# Mutating a nanobody against a dinitrogenase cofactor biosynthesis protein

Our target is the dinitrogenase iron-molybdenum cofactor biosynthesis domain-containing protein from Ruminococcus: MKKKTRVLTVGGARYVCLICFNGGISMKLSPERDKTAVVEVHFPRGGDDGEDSFPEVIKAVKGGEEVSLMTDRPCGAALVLSLLGDGAFVSRKTCTVGGYELLRRGGYEITEIKNGLFW

Our starting binder is a nanobody, numbered sequentially along its chain: EVQLVESGGGLVKPGGSLRLSCAASGFTFSKYAMFWFRQAPGKEREFVSAIYFGGNTHYADSVKGRFTISRDNAKNSLYLQMNSLRAEDTAVYYCVTLGLVDGSLYDYWGQGTLVTVSS

This is the structural model for those sequences.
Amino acid sequence: MKKKTRVLTVGGARYVCLICFNGGISMKLSPERDKTAVVEVHFPRGGDDGEDSFPEVIKAVKGGEEVSLMTDRPCGAALVLSLLGDGAFVSRKTCTVGGYELLRRGGYEITEIKNGLFW
Amino acid sequence: EVQLVESGGGLVKPGGSLRLSCAASGFTFSKYAMFWFRQAPGKEREFVSAIYFGGNTHYADSVKGRFTISRDNAKNSLYLQMNSLRAEDTAVYYCVTLGLVDGSLYDYWGQGTLVTVSS
């Protein structure tokens, strides 16, 4: 089942995030000012779990501290948006970005992916 | 062209302070997350601190309470105030940002500035 659109405010600007479950979880992000600029950030499910699973909890180490990211919560989308920056959005372009790669480049060393189920 | 130029490194005694600066150009500074990473001799690059374009900050455990990241968007500048310095803080410090160009993630790194903490 597809999750509904969320609106996020980061850096004084509003963004629209659509959450989809397809082989994991995808976050389709656009600035509210220009919905033709789309960045889709995809997190494949961890391991070989069933088709209805998604990476619900990403455990990582950042600067020596263990942290958990909940991908289906608004704070997960806000973190992803904060790492991308407003400059990632180019009018009339759609880009797909690997979510785990984005986190790693942002200083997160991923240690575990815990799948959840969506029904 | 994205350019990041660090300055402010030097030799300091344990317990001392330094302030690092990074001058940024070639992109809209205020729209991107900015990071400090460091690399000690013989070690891998490690995360130190981040300031997101929304203003939130994050610190490695090893520097919490001693280091403060800040930015001045009007001057396109990133700062790291380093207090209570220890020998283990000796490293080359890098100013970093992430970019998304034509669907590919890029890391942009400055040349680095050396901080030596020694008696």
């Amino acid at each position: 089942m597809k999750k509904k659109t969320r609106v996020l405010t980061v850096g004084g600007a509003r963004y629209v995030c659509l959450i989809c479950f397809n082989g994991g979880i995808s976050m389709k992000l656009s600035p509210e000012r220009d919905k033709t600029a789309v960045v889709e950030v995809h997190f494949p499910r961890g391991g070989d779990d069933g088709e209805d699973s998604f990476p619900e909890v990403i455990k990582a180490v950042k600067g020596g501290e263990e942290v958990s990211l909940m991908t289906d919560r608004p704070c997960g989308a806000a973190l992803v948006l904060s790492l991308l920056g407003d400059g990632a959005f180019v009018s009339r372009k759609t880009c797909t970005v690997g979510g785990y790669e984005l986190l790693r480049r942002g200083g997160y060393e991923i240690t575990e992916i815990k799948n959840g189920l969506f029904w | 062209e994205v350019q990041l130029v660090e300055s402010g490194g030097g030799l300091v005694k344990p317990g001392g302070s330094l302030r690092l600066s990074c001058a940024a150009s070639g992109f809209t500074f205020s729209k991107y997350a900015m990071f400090w990473f460091r690399q000690a001799p013989g070690k891998e690059r490690e995360f130190v601190s981040a300031i997101y374009f929304g203003g939130n900050t994050h610190y490695a455990d090893s520097v919490k309470g001693r280091f403060t990241i800040s930015r001045d968007n009007a001057k396109n500048s990133l700062y790291l105030q380093m207090n209570s310095l220890r020998a283990e803080d000796t490293a080359v410090y890098y100013c970093v940002t992430l970019g998304l160009v034509d669907g590919s993630l890029y890391d942009y790194w400055g040349q680095g500035t050396l901080v030596t903490v020694s008696s």

Every structure and binding outcome we discuss comes from prediction, and none has been measured.

## Trial 1: Leu100→Ile

We begin in the binder's CDR3 with Leu100→Ile. The starting design cannot be placed reliably on the target, so we cannot say what Leu100 touches. Predicted affinity falls. The mutant's position is just as uncertain, leaving no contacts to explain the loss. The starting design remains our template, the best design so far, on which each mutation is made.

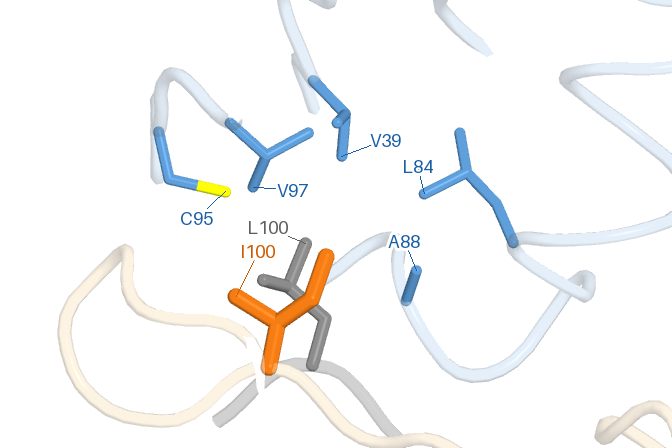
Leu100→Ile near target Val39, Cys95 and Val97, with the old side chain gray, the new one orange and target residues blue. These views use one predicted model apiece and draw its polar contacts as dashes; only those that persist from model to model count as bonds in the text.

## Trial 2: Gly103→Ile and Leu105→Lys

Now take Gly103→Ile and Leu105→Lys, at CDR3 positions with no known partners. The pair is expected to hurt, and no dependable pose emerges. Restricting a flexible glycine or putting a charge in place of leucine could each be costly, but we cannot separate them.

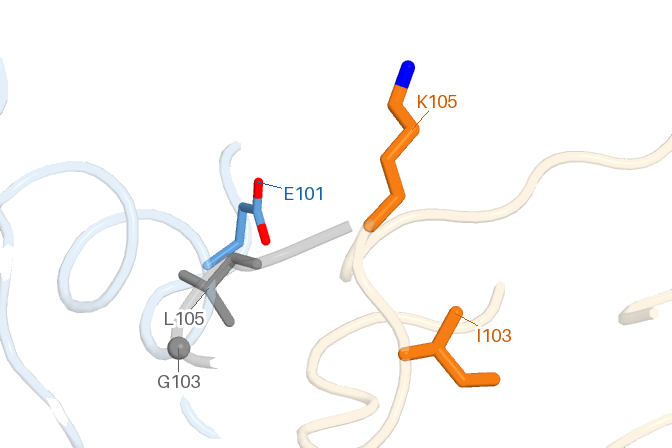
Gly103→Ile and Leu105→Lys with target Glu101, the old binder laid onto the new pose.

## Trial 3: His58→Tyr and Leu100→Trp

His58→Tyr in CDR2 and Leu100→Trp in CDR3 enlarge two residues whose contacts are undetermined. This variant is inferior to the template by the score. Its placement is also unresolved, so we cannot tell whether either ring gets in the way.

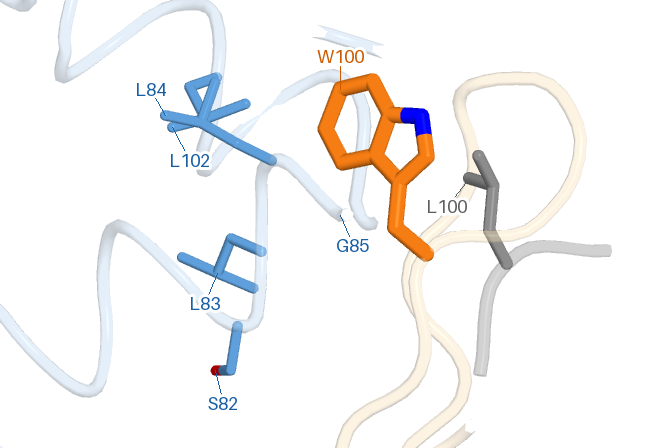
Leu100→Trp with target Leu83, Leu84 and Leu102, the old binder overlaid on the new pose.

## Trial 4: Phe53→His and His58→Trp

Phe53→His and His58→Trp exchange rings within CDR2, where neither old residue has an assignable partner. Predicted affinity is lower. One position becomes more polar and the other bulkier, but without a credible complex the cause stays open.

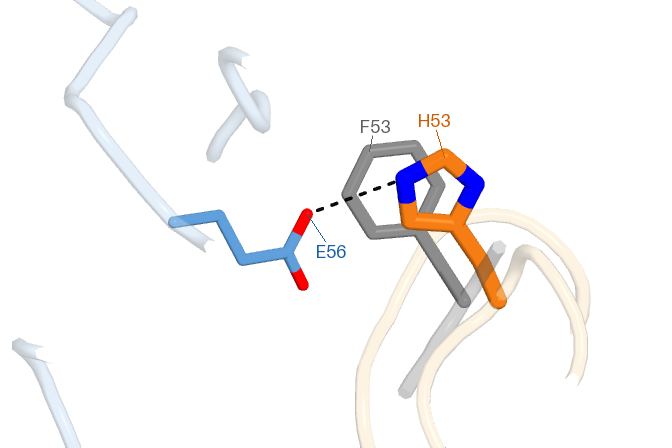
Phe53→His with target Glu56, the old binder superimposed on the new pose.

## Trial 5: Phe53→Leu

What about Phe53→Leu alone, keeping the position hydrophobic while its surroundings are unknown? The mutation is predicted to destabilize the complex. We get no trustworthy contacts, though the result hints that the size or flatness of the ring matters.

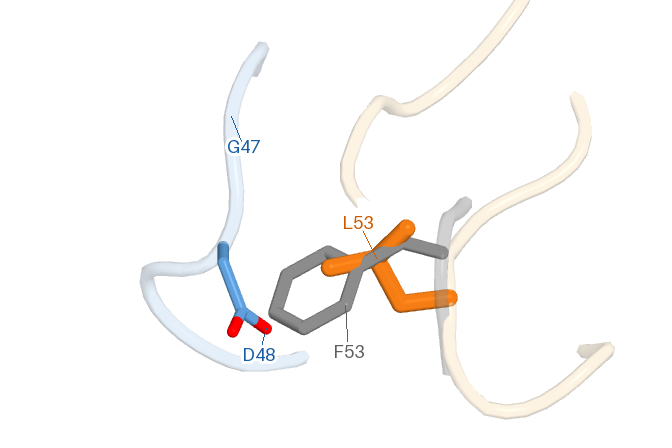
Phe53→Leu with target Gly47 and Asp48, the old binder laid onto the new pose.

## Trial 6: Ala33→Arg

In CDR1, Ala33→Arg replaces a methyl group, with no established contacts, by a long, positive side chain. Predicted affinity falls, and the binding mode remains unclear. Arginine may be hard to accommodate here, but that is an inference from chemistry alone.

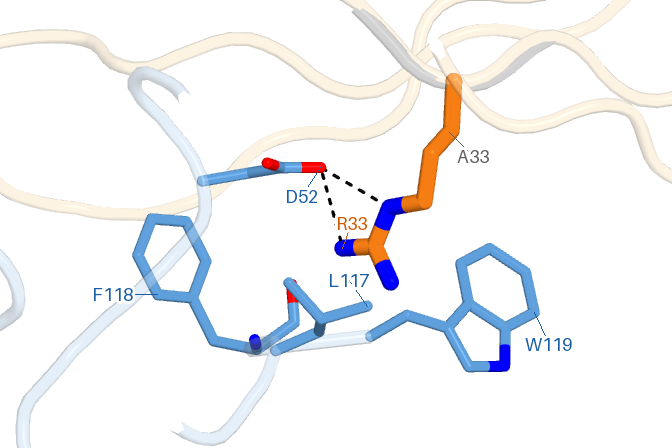
Ala33→Arg with target Asp52, Phe118 and Trp119, the old binder overlaid on the new pose.

## Trial 7: Tyr32→Phe and Gly103→Ala

Tyr32→Phe removes a hydroxyl from CDR1, while Gly103→Ala adds a methyl to CDR3. We cannot locate either original residue against the target. Together these mutations are expected to hurt. The variant has no settled pose either, so we have no structural explanation.

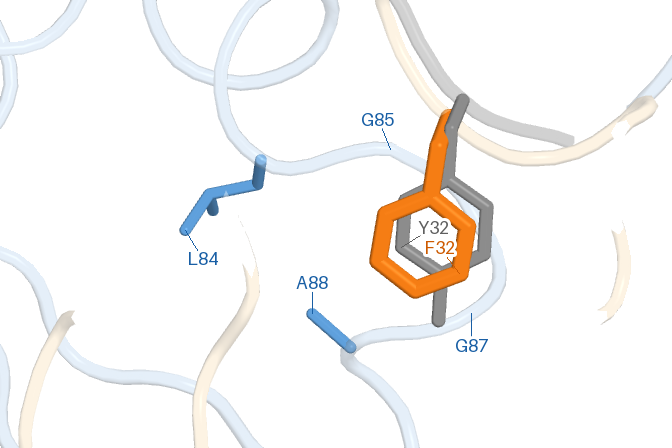
Tyr32→Phe with target Leu84, Gly85, Gly87 and Ala88.

## Trial 8: Phe53→Gln and Gly54→Thr

Phe53→Gln and Gly54→Thr put polar side chains at neighboring CDR2 positions whose partners are unknown. By the score, the result is inferior, and its docking is uncertain. Losing the ring would fit the Phe53→Leu result, though threonine could also strain the loop.

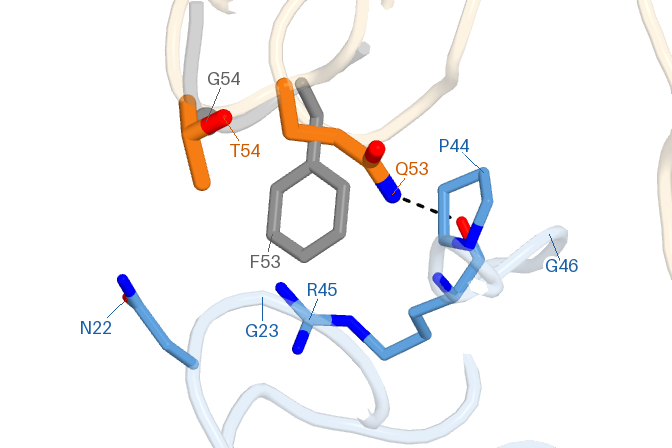
Phe53→Gln and Gly54→Thr with target Asn22, Pro44 and Arg45, the old binder superimposed on the new pose.

## Trial 9: Tyr106→Ile

Tyr106→Ile trades a CDR3 ring, also without assignable contacts, for a smaller, branched side chain. Predicted affinity rises sharply, and this variant becomes the template.

We now have a pose we can read, yet Ile106 only grazes target Arg105. So light a contact does not explain so large a gain. Perhaps isoleucine lets CDR3 adopt a shape that presents its other residues better.

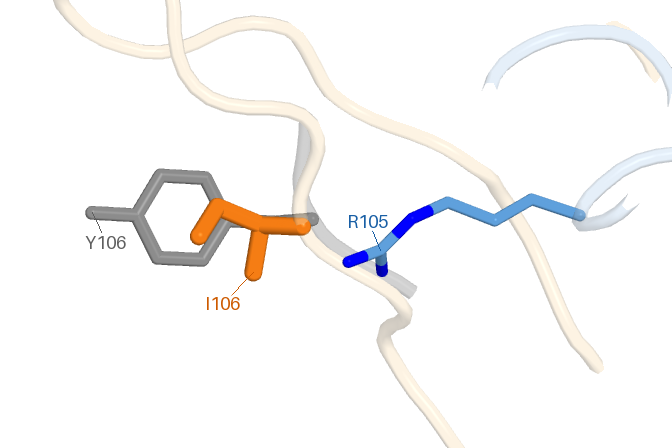
Tyr106→Ile with target Arg105.

## Trial 10: Tyr52→Leu

Consider Tyr52→Leu in CDR2. The tyrosine hydrogen-bonds to target Lys62 and Tyr108 and rests against Ser82 and Leu83. The mutation is predicted to stabilize the complex greatly, so we carry it forward.

Leu52 keeps only the contact with target Ser82. A smaller side chain may let the surrounding interface seat more comfortably. Remember, too, that a hydrogen bond at an interface replaces one with water, so it may be worth less than it appears.

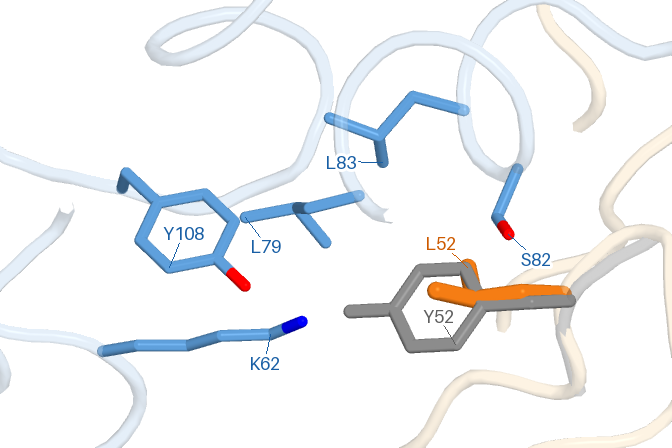
Tyr52→Leu with target Lys62, Ser82, Leu83 and Tyr108.

## Trial 11: His58→Glu and Leu100→Ile

Here we combine His58→Glu with Leu100→Ile. His58 lies against target Lys62, and Leu100 touches target Val39, Ala88 and Val97. Predicted affinity is higher, and both mutations enter the template.

Glu58 stays against target Lys62, now forming a salt bridge with it and a hydrogen bond to Tyr108. Ile100 retains both target valines and exchanges Ala88 for Cys95. The charge pair is a plausible source of the gain, especially as Leu100→Ile alone is unfavorable in the starting design. That is a different background, however, so neither mutation can take sole credit.

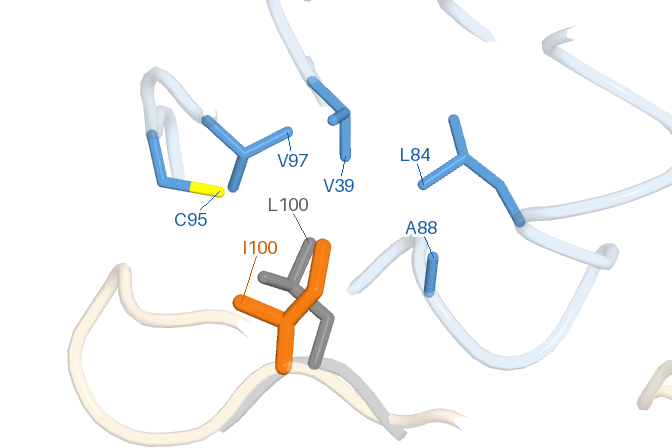
Leu100→Ile with target Val39, Ala88, Cys95 and Val97.

## Trial 12: Gly99→Gln

Gly99→Gln adds a side chain at a CDR3 position that makes no consistent contact with the target. Predicted affinity is essentially unchanged, and we keep the template. Gln99 finds no lasting partner either, which probably explains the tolerance. Its neighbor Ile100 picks up target Leu84, without evident benefit.

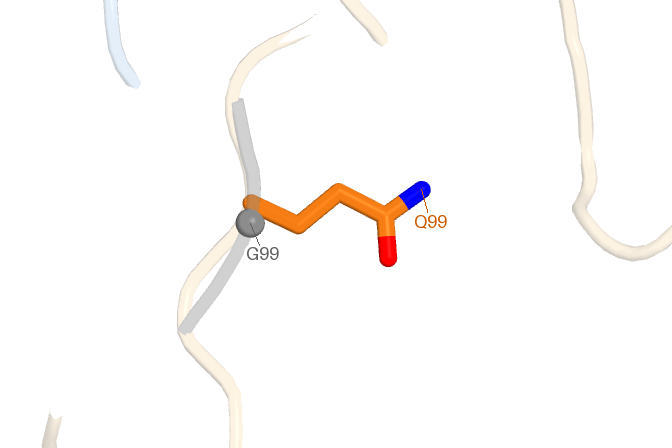
Gly99→Gln, with no target residue close enough to draw.

## Trial 13: Phe53→Val and Glu58→Gln

Next come Phe53→Val and Glu58→Gln. Phe53 nestles among target Val10, Tyr15, Ser82, Gly85 and Asp86, with its backbone hydrogen-bonded to Ser82. Glu58 engages target Lys62 and Tyr108. The variant is far inferior by the score.

Val53 reaches only target Gly85, and the backbone bonds disappear. Gln58 hydrogen-bonds to both of its partners but cannot form the salt bridge. Ile100 gains target Ala88, which evidently does not compensate. Lost ring packing and lost charge may both contribute, in shares we cannot assign.

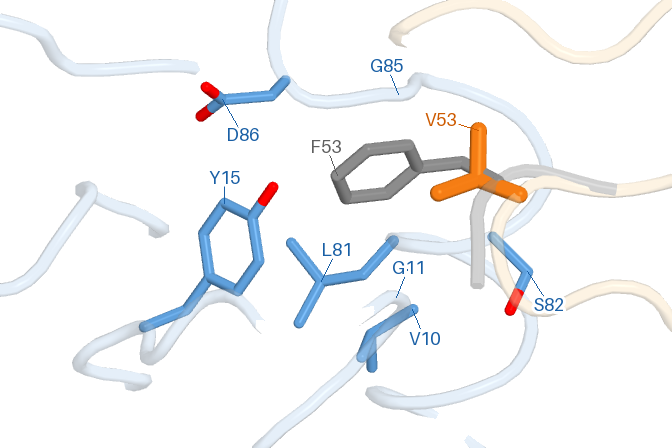
Phe53→Val with target Val10, Tyr15, Ser82, Gly85 and Asp86.

## Trial 14: Leu105→Tyr

Leu105→Tyr enlarges a CDR3 residue that sits against target Val97, Glu101, Leu102 and Arg105. This is expected to hurt considerably.

Tyr105 keeps all those neighbors and adds a hydrogen bond to the backbone of target Gly98. Elsewhere, binder Asp102 gains a salt bridge with target Lys93, while Ile100 loses target Val39. These contacts do not readily explain the size of the loss. One possibility is that the larger, more polar side chain shifts CDR3 out of its best hydrophobic fit.

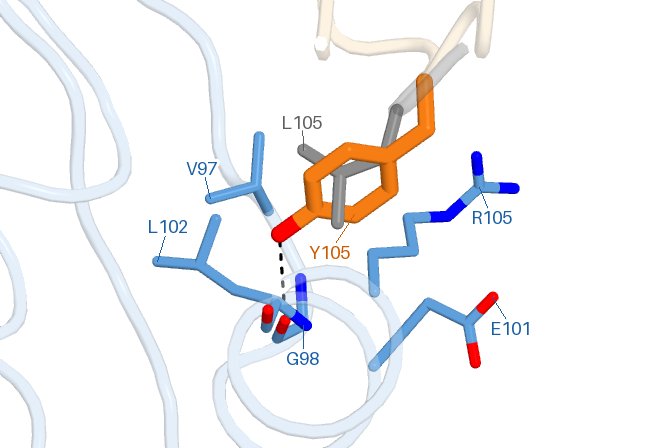
Leu105→Tyr with target Val97, Gly98, Glu101, Leu102 and Arg105.

## Trial 15: Lys31→Gly and Gly103→Asn

Now we pair Lys31→Gly in CDR1 with Gly103→Asn in CDR3. Lys31 lies against target Asp86 and Gly87, bonds to both backbone to backbone, and forms a salt bridge with Asp86. Gly103 just brushes target Cys95, Thr96 and Val97. The variant is about level by the score, so the template stands.

Gly31 gives up the packing and salt bridge but preserves the backbone hydrogen bonds. Asn103 adds one to the backbone of target Thr96. Either the lysine side chain contributes little, or the two mutations offset each other.

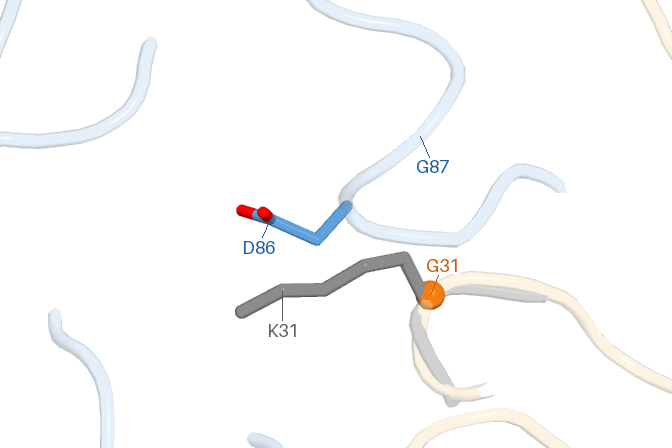
Lys31→Gly with target Asp86 and Gly87.

## Trial 16: Leu52→Gly

Leu52→Gly removes the side chain that leans on target Ser82. Predicted affinity falls steeply, and the binder no longer has a reliable placement.

With leucine well ahead of both tyrosine and glycine, this position seems to prefer an intermediate size. Glycine may leave a gap or loosen the loop that also carries Phe53.

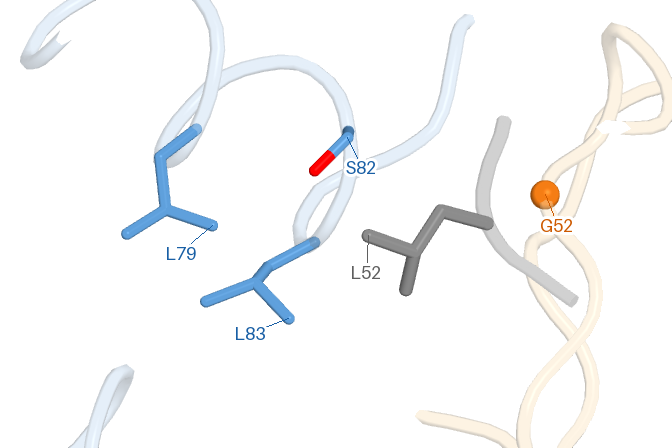
Leu52→Gly with target Leu79, Ser82 and Leu83.

## Trial 17: Glu58→Lys

Glu58→Lys reverses the charge of the residue that pairs with target Lys62 and hydrogen-bonds to Tyr108. The mutation is predicted to destabilize the complex.

Lys58 still touches target Lys62, but both polar interactions are gone, and two positive side chains are now neighbors. Because this mutation comes alone, it is our clearest evidence that an acid suits the position.

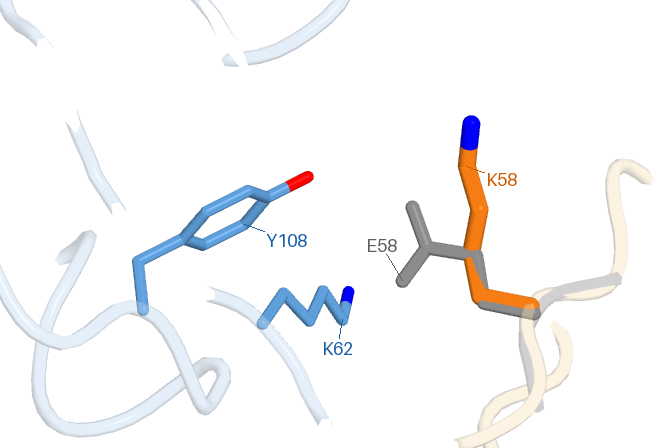
Glu58→Lys with target Lys62 and Tyr108.

## Trial 18: Phe53→Tyr

Phe53→Tyr adds a hydroxyl to the ring lying among target Val10, Tyr15, Ser82, Gly85 and Asp86. Predicted affinity holds about steady, and the template keeps phenylalanine.

Tyr53 preserves those contacts and the backbone bonds to Ser82, while also touching target Gly11 and hydrogen-bonding to Tyr15. The shared ring probably does the work, with the hydroxyl roughly repaying the cost of leaving water.

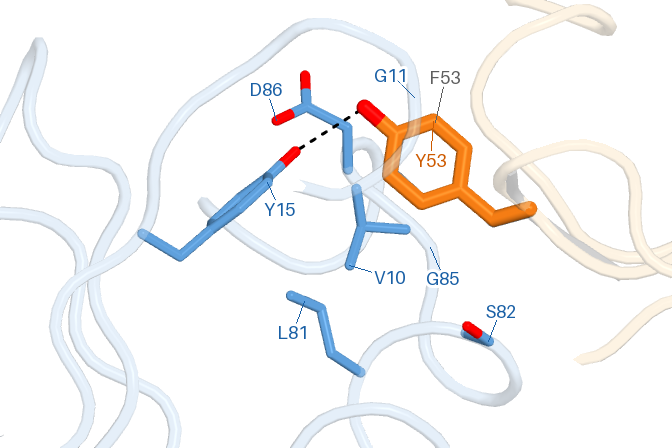
Phe53→Tyr with target Val10, Gly11, Tyr15 and Ser82.

## Tyr52→Leu, His58→Glu, Leu100→Ile and Tyr106→Ile together

The best design overall is the template from trial 11. With these four mutations, it is far superior to the start by the score, and its interface is predicted with confidence.

Here is its sequence: EVQLVESGGGLVKPGGSLRLSCAASGFTFSKYAMFWFRQAPGKEREFVSAILFGGNTEYADSVKGRFTISRDNAKNSLYLQMNSLRAEDTAVYYCVTLGIVDGSLIDYWGQGTLVTVSS

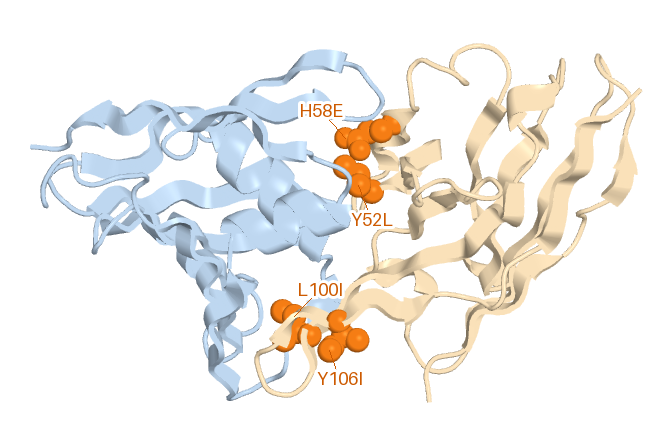
The whole final complex, with the target pale blue, the binder pale orange and side chains that differ from the start as orange spheres.

So what does this target want? In CDR2, the predictions favor a medium-sized hydrophobic residue at 52, phenylalanine or tyrosine at 53, and glutamate at 58 facing target Lys62 and Tyr108. In CDR3, they favor aliphatic side chains at 100 and 105 around target Val97, and isoleucine over tyrosine at 106, even though it hardly meets the target.

Other contacts complete the modelled interface, though no trial isolates their worth. Binder residues 31 and 32 hydrogen-bond to the target backbone around Gly87, while Phe35 and Phe47 rest on target Leu83 and Lys62, respectively. Binder Lys64 pairs with target Glu65, and binder Asp107 with target Arg105.

The predictions advise against glycine or tyrosine at 52, giving up the six-membered ring at 53, lysine at 58 and tyrosine at 105, as well as arginine at 33 in the starting background. Overall, they favor side chains of fitting size and complementary charge over simply adding hydrogen bonds.